Mutations in a minibinder against a bacterial metallopeptidase family protein

The target was a metallopeptidase family protein from bacteria.

Target sequence: MMTFEVFEETALEIAETFPEDLFQELNGGIMVRRHRRLHPAAQDHDLFVLGEYHVDRFLGRFIVLYYGSFELCFGYSSEEELRERIRKVLLHEFRHHLESLAGEYDLEIEDAVEISQYRYQKQIQKDLTESISGGRIDTADF

Starting binder sequence: SEEAREYLRRLSEAKSNAQIVRTLSEMAKANPELLFEVGEELNRVLEGKGLRIPLLEGSGEDEVWFSLVIVFRKHGDAVKEAAREVLESQ

Backbone model:
């Protein structure tokens, strides 16, 4: 079982193995939070979010990992198993980043979005339940 | 499959990295197995060109998705040519 500080260092080390161009426009970087995050779809408080991809007005685009959720779900896993889990969660959140950027360059969508941009939370929420091993929640509000 | 062939055609005609990403994500949303099918079809041709998409055993959807994105970014012309060759063969 890793401490928060070791977990954070490990997550950043794993992220450095990813191709550098995946970090383009990820200006908020990767943040690691101590607390757990309950998945909004959890019925019995037994489904937790491991990671999220965010688009925020002030912080920009960033990835969040929830140490508390990893500790709860994988607290008895070996270090090697935990590292592989962290890697898969990061990969999933980077996929959301690239998909978000690809949608941003769709000029037809930009024309339609101008008035409803302040309702942008729905563009972020789509991938909330896609990662069984790592959750995703978009919290970008205006 | 016929669905996989249509996606291959779209990938071969893509003009930007954004179009590649959108097409691959649409494929995954429709049926994640299409990512694996397309990757294997492309590899049959690409191996003759000295290239290979890493489709590791036990790979998940995200891993295959990224492998395809990366190969189109780094070797786009060769991969699009391979897609056209797959479309012509069957």

All structures and all effects of mutations were inferred from computational predictions, and none was measured.

1. The first candidate carried Trp65→Lys, in the binder's fourth helix, where the tryptophan lay against target Arg95, Leu98 and Glu99. It was predicted to engage the target far less tightly than the starting design, which remained the current lead. No reliable binding position emerged. A thin, flexible lysine probably could not cover the surface that the broad indole ring had, and its charge may have been unwelcome beside target Arg95.

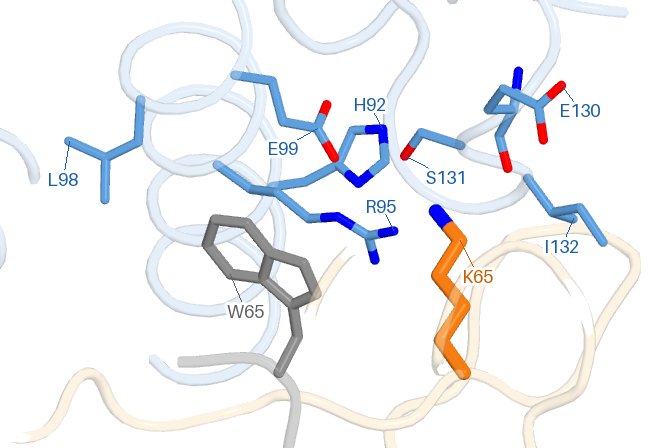
Trp65→Lys overlaid on the earlier pose, with the old side chain gray, the new one orange and target residues, including Arg95, Leu98 and Glu99, blue. Here and below, any dashes link polar atoms that lie close in one sampled model; the text counts only contacts that most of the models share.

2. Next came Ala28→Trp/Trp65→Asp/Phe66→Met. Binder Ala28, in the second helix, only grazed target Arg95. Binder Trp65 covered the patch just described, and its neighbor Phe66 nestled among target Leu22, Leu91, Phe94, Arg95 and Leu98. Computationally, this candidate bound very unfavorably compared with the current lead, and its placement was uncertain. Removing two aromatic rings from a largely nonpolar surface was a plausible cause, although the three effects could not be separated.

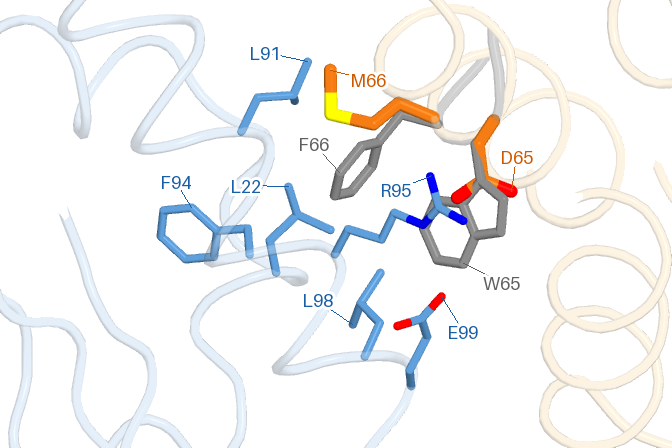
Phe66→Met and Trp65→Asp overlaid on the earlier pose, near target Leu22, Leu91, Phe94, Arg95 and Leu98.

3. Ser25→Lys replaced a serine in the binder's second helix that hydrogen-bonded to target Glu99. The mutation left the modelled hold on the target much looser than the current lead's, with no well-defined complex. Although lysine could in principle pair with glutamate, its long chain probably did not fit where a small hydroxyl had.

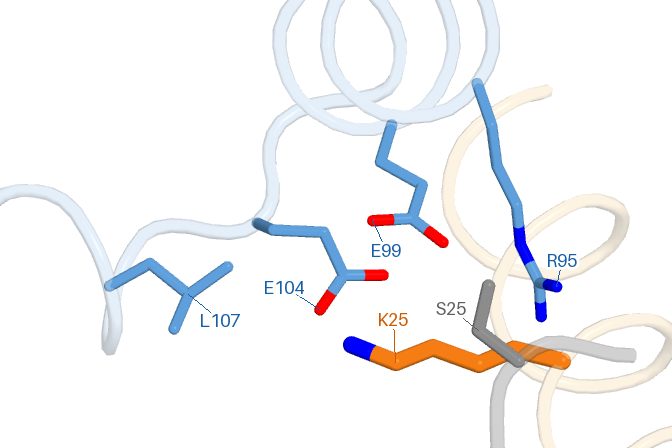
Ser25→Lys with target Arg95, Glu99, Glu104 and Leu107.

4. Trp65→His put a different aromatic residue in place of the binder tryptophan resting on target Arg95, Leu98 and Glu99. The predicted interaction was far weaker than that of the current lead, and the binder could not be placed with confidence. Aromatic character alone seemed insufficient, perhaps because histidine is smaller and more polar than tryptophan.

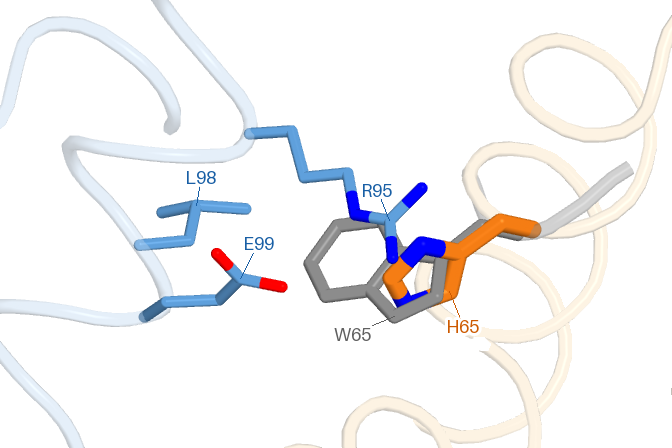
Trp65→His overlaid on the earlier pose, near target Arg95, Leu98 and Glu99.

5. Ala18→Leu enlarged a residue in the binder's second helix that touched target Ala102. Predicted affinity decreased relative to the current lead. The leucine reached target Leu101 as well as Ala102, so wider contact did not bring a better result. Its bulk may have hindered the close approach that alanine allowed.

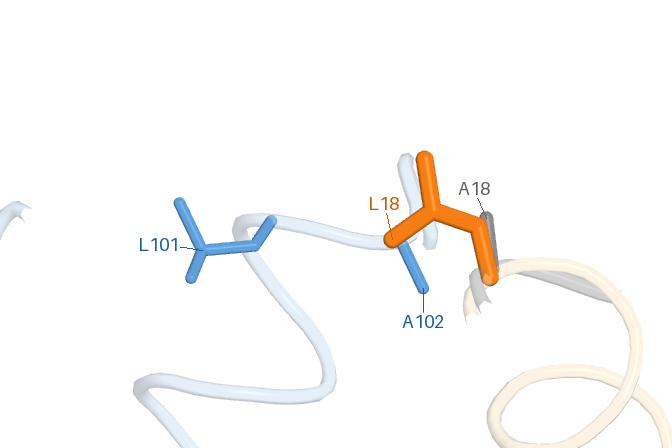
Ala18→Leu with target Leu101 and Ala102, the old binder overlaid on the new pose.

6. Ile70→Met changed a residue in the binder's fourth helix that leaned on target Pro19. The computed effect on binding was favorable, and this candidate became the current lead. The methionine touched the same proline and gained no new partner. Being unbranched and more flexible, it may have settled more comfortably against the ring while keeping the contact nonpolar.

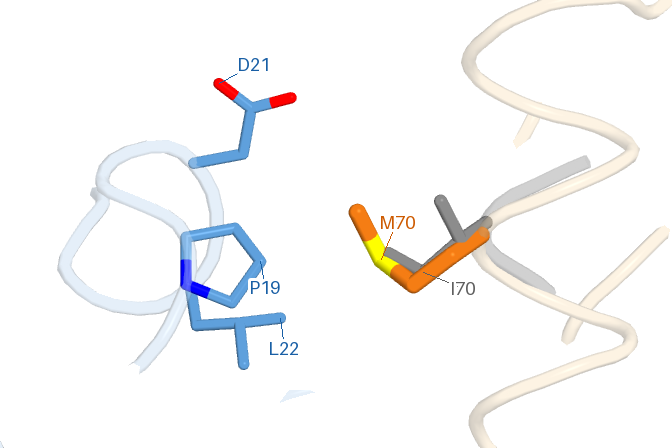
Ile70→Met with target Pro19, Asp21 and Leu22.

7. Leu56→Pro altered a binder loop residue that had no persistent contact with the target. The binder bearing it was predicted to engage the target more tightly than the current lead did, so Pro56 was carried forward with Met70. The proline made no lasting contact either, leaving the gain unexplained by the interface. Proline restricts backbone motion and might have steadied the loop preceding the fourth helix.

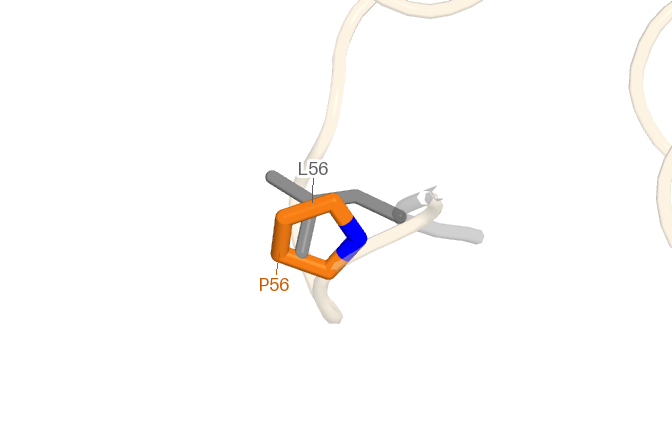
Leu56→Pro, with no target residue near enough to draw.

8. Leu35→Met/Phe36→Arg/Met70→Ile changed two residues in the binder's third helix, neither in regular contact with the target, and restored isoleucine where methionine had met target Pro19. Computationally, the candidate bound much less favorably than the current lead and was set aside. It yielded no dependable arrangement of the two chains. Undoing the earlier gain at binder position 70 probably contributed, but the share of each mutation was unknown.

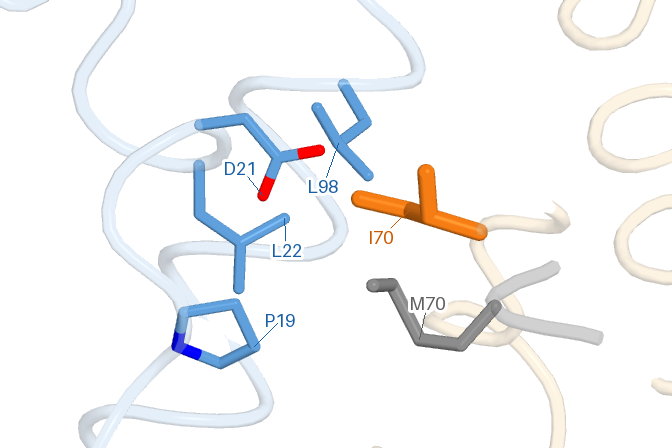
Met70→Ile overlaid on the earlier pose, near target Pro19, Asp21, Leu22 and Leu98.

9. Lys15→Glu/Phe36→Arg/Val79→Ala affected a binder loop, the third helix and the fifth helix, respectively. None of the old residues consistently touched the target. Together the mutations left the predicted hold tighter than the current lead's, and all three were kept. The new residues also lacked stable contacts, so any benefit was presumably indirect and could not be credited to one of them. Arginine at binder position 36, also present in the previous candidate, was evidently tolerable in this combination.

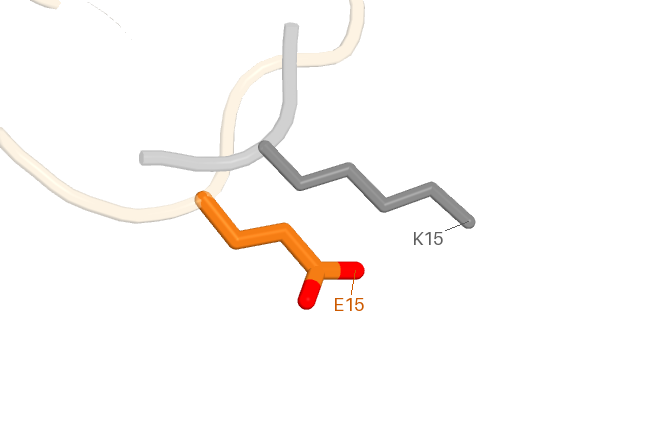
Lys15→Glu, with no target residue near enough to draw.

10. In Lys29→Arg/Glu63→Ile/Trp65→Gln, the binder's second-helix lysine had no regular target partner. Binder Glu63, in the fourth helix, formed a salt bridge with target Arg87, touched Leu91 and sat near the like-charged Glu84, while binder Trp65 covered target Arg95, Leu98 and Glu99. The modelled interaction was much weaker than that of the current lead, and no trustworthy complex formed. Losing the indole had been damaging alone and could have sufficed here, possibly compounded by losing the salt bridge.

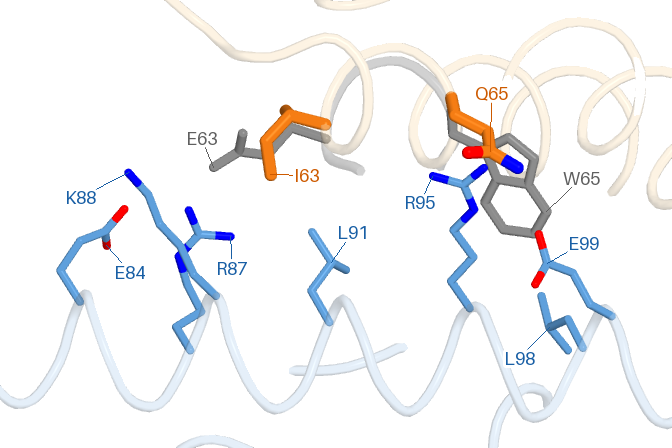
Glu63→Ile and Trp65→Gln overlaid on the earlier pose, near target Glu84, Arg87, Leu91, Arg95, Leu98 and Glu99.

11. Arg22→Phe/Ser25→His/Asp62→Thr replaced three polar binder residues. From the second helix, Arg22 hydrogen-bonded to the backbone of target Ala102, and Ser25 to target Glu99. From the fourth, Asp62 touched target Leu91, hydrogen-bonded to His92 and formed a salt bridge with Arg95. Predicted affinity fell sharply relative to the current lead, leaving the binding position unresolved. Polar bonds on both helices were probably disrupted, and histidine, like lysine earlier, may have crowded binder position 25.

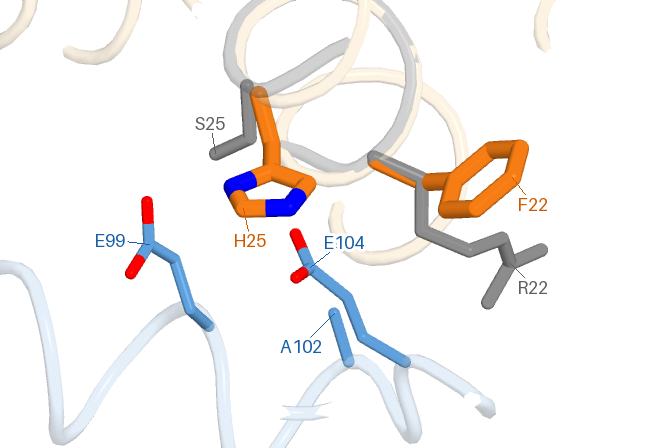
Ser25→His and Arg22→Phe overlaid on the earlier pose, near target Glu99, Ala102 and Glu104.

12. Asp62→Thr/Glu63→Asp/Phe66→Trp changed the binder acids paired with target Arg95 and Arg87, along with the ring seated in the target's nonpolar patch. The computed effect on binding, against the current lead, was strongly detrimental. Binder Thr62 hydrogen-bonded to target Arg95 but lost the salt bridge and the bond to target His92, and binder Asp63 merely brushed target Lys88. Binder Trp66 kept the phenylalanine's partners and added a hydrogen bond to the backbone of target Leu91. The lost salt bridges seemed the likelier cause, although the tryptophan was not tested alone.

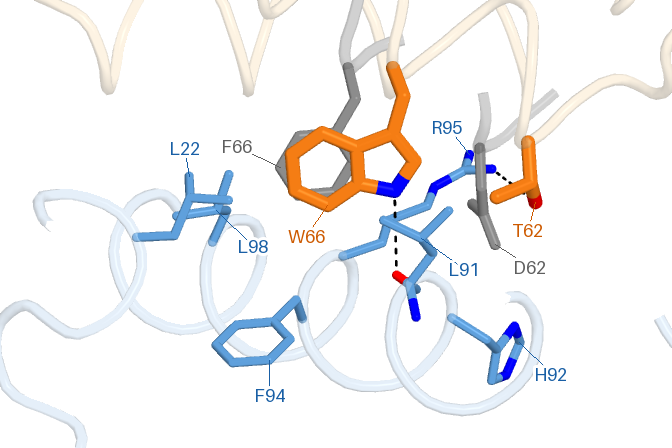
Phe66→Trp and Asp62→Thr with target Leu22, Leu91, His92, Phe94, Arg95 and Leu98.

13. Lys29→Asn/Phe66→Leu/Arg73→Lys replaced the binder's unpartnered lysine, its ring in the nonpolar patch, and a fourth-helix arginine that paired with target Asp21 and touched Leu98. This candidate was expected to engage the target less tightly than the current lead. Binder Leu66 reached only target Leu91. Binder Lys73 touched target Asp21 without a salt bridge and hydrogen-bonded to target Gln24. Binder Asn29 gained a hydrogen bond to target Asp106, binder Met70 reached target Asp21, and binder Glu63 no longer sat near target Glu84. These apparent gains seemingly did not offset the reduced packing and missing salt bridge.

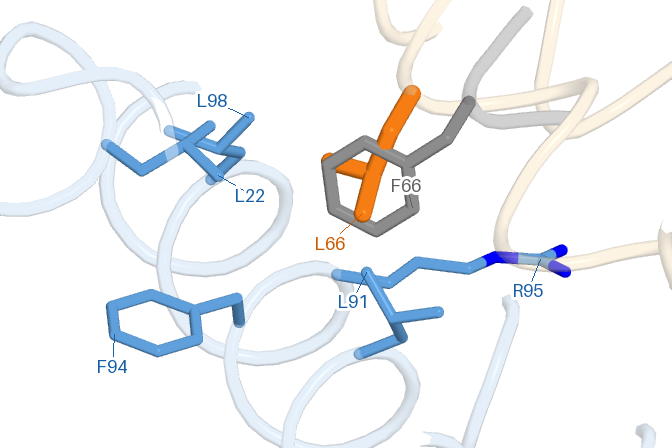
Phe66→Leu with target Leu22, Leu91, Phe94, Arg95 and Leu98.

14. Asp62→Phe removed the binder carboxylate that bonded to target His92 and Arg95 beside Leu91. Computationally, the candidate bound far less favorably than the current lead and had no reliable placement. A bulky, uncharged ring could supply neither the hydrogen bond nor the salt bridge. Together with the threonine candidates, this suggested that the site called for a compact acid.

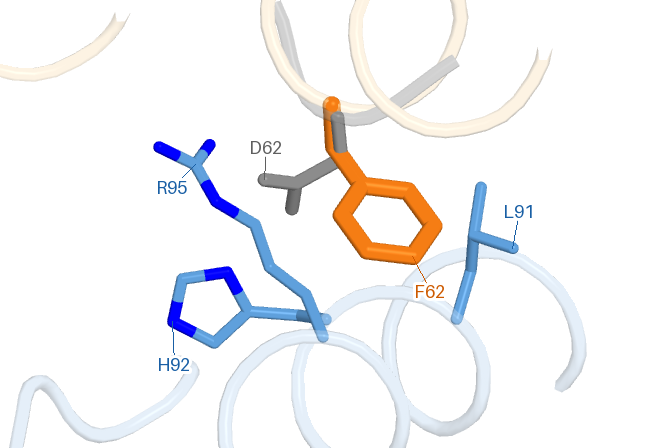
Asp62→Phe overlaid on the earlier pose, near target Leu91, His92 and Arg95.

15. Glu63→Ala trimmed the binder glutamate that paired with target Arg87, rested on Leu91 and lay near Glu84. The mutation left the predicted hold much looser than the current lead's. The alanine only skimmed target Leu91. The salt bridge and packing apparently outweighed any repulsion from target Glu84, and the earlier aspartate's failure to pair with target Arg87 suggested that length mattered as well as charge.

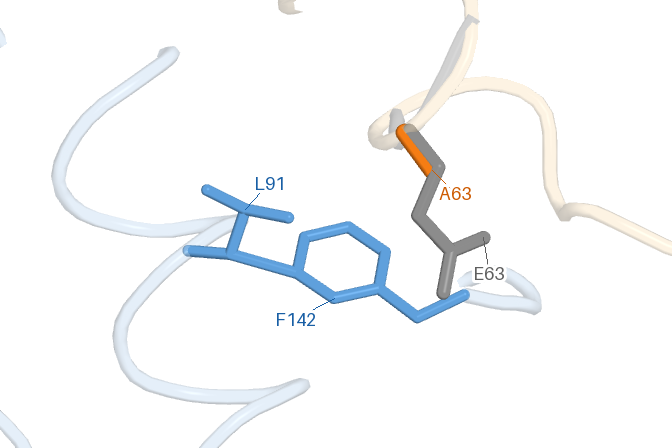
Glu63→Ala with target Leu91 and Phe142, the old binder overlaid on the new pose.

16. Val21→Gly removed a side chain in the binder's second helix that fitted against target Leu98, Glu99 and Ala102. The modelled interaction was far weaker than that of the current lead, with no clear binding position. Glycine probably left a gap in the packing and may also have destabilized the helix.

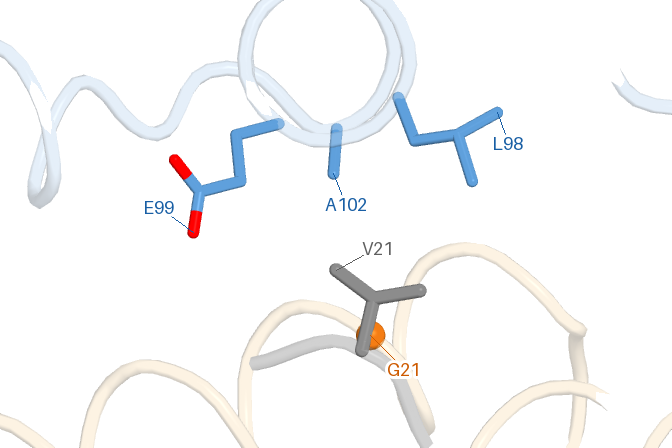
Val21→Gly with target Leu98, Glu99 and Ala102.

The best design was candidate 9, which carried Lys15→Glu/Phe36→Arg/Leu56→Pro/Ile70→Met/Val79→Ala. It was predicted to bind far better than the starting design, with a confidently modelled interface.

Final binder sequence: SEEAREYLRRLSEAESNAQIVRTLSEMAKANPELLREVGEELNRVLEGKGLRIPLPEGSGEDEVWFSLVMVFRKHGDAAKEAAREVLESQ

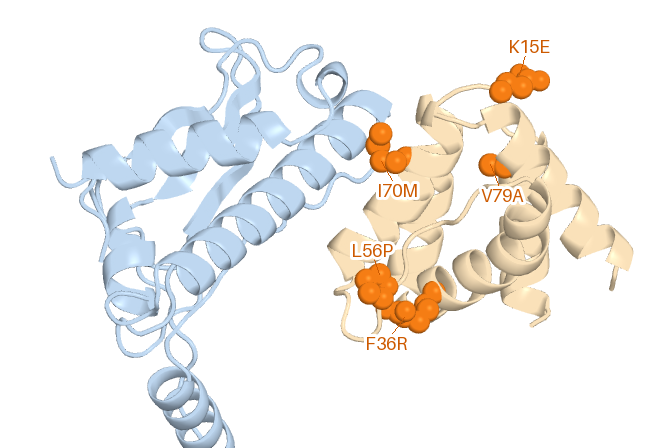
The final complex, with the target pale blue, the binder pale orange and side chains that differ from the start as orange spheres.

The predictions favored a binder that kept its second and fourth helices against the target helix bearing Leu91, Arg95, Leu98 and Ala102. For packing, they favored the binder's broad Trp65 ring, aromatic Phe66 and compact Val21, with flexible Met70 against target Pro19. For charge pairing, they favored a short acid at binder position 62, facing target His92 and Arg95, and a longer one at 63, reaching target Arg87. Small side chains suited binder positions 18 and 25, the latter with a hydroxyl for target Glu99.

Binder Arg22, Glu61 and Arg73 also made polar links, to the target's Ala102 backbone, Arg95 and Asp21 respectively, but their individual worth was not isolated. The predictions disfavored shrinking the packing residues, removing the acids at binder positions 62 and 63, and adding bulk at 18 or 25, even where a larger side chain made extra contact. Apart from Met70, the favored mutations lay outside the contact surface and left these interactions intact.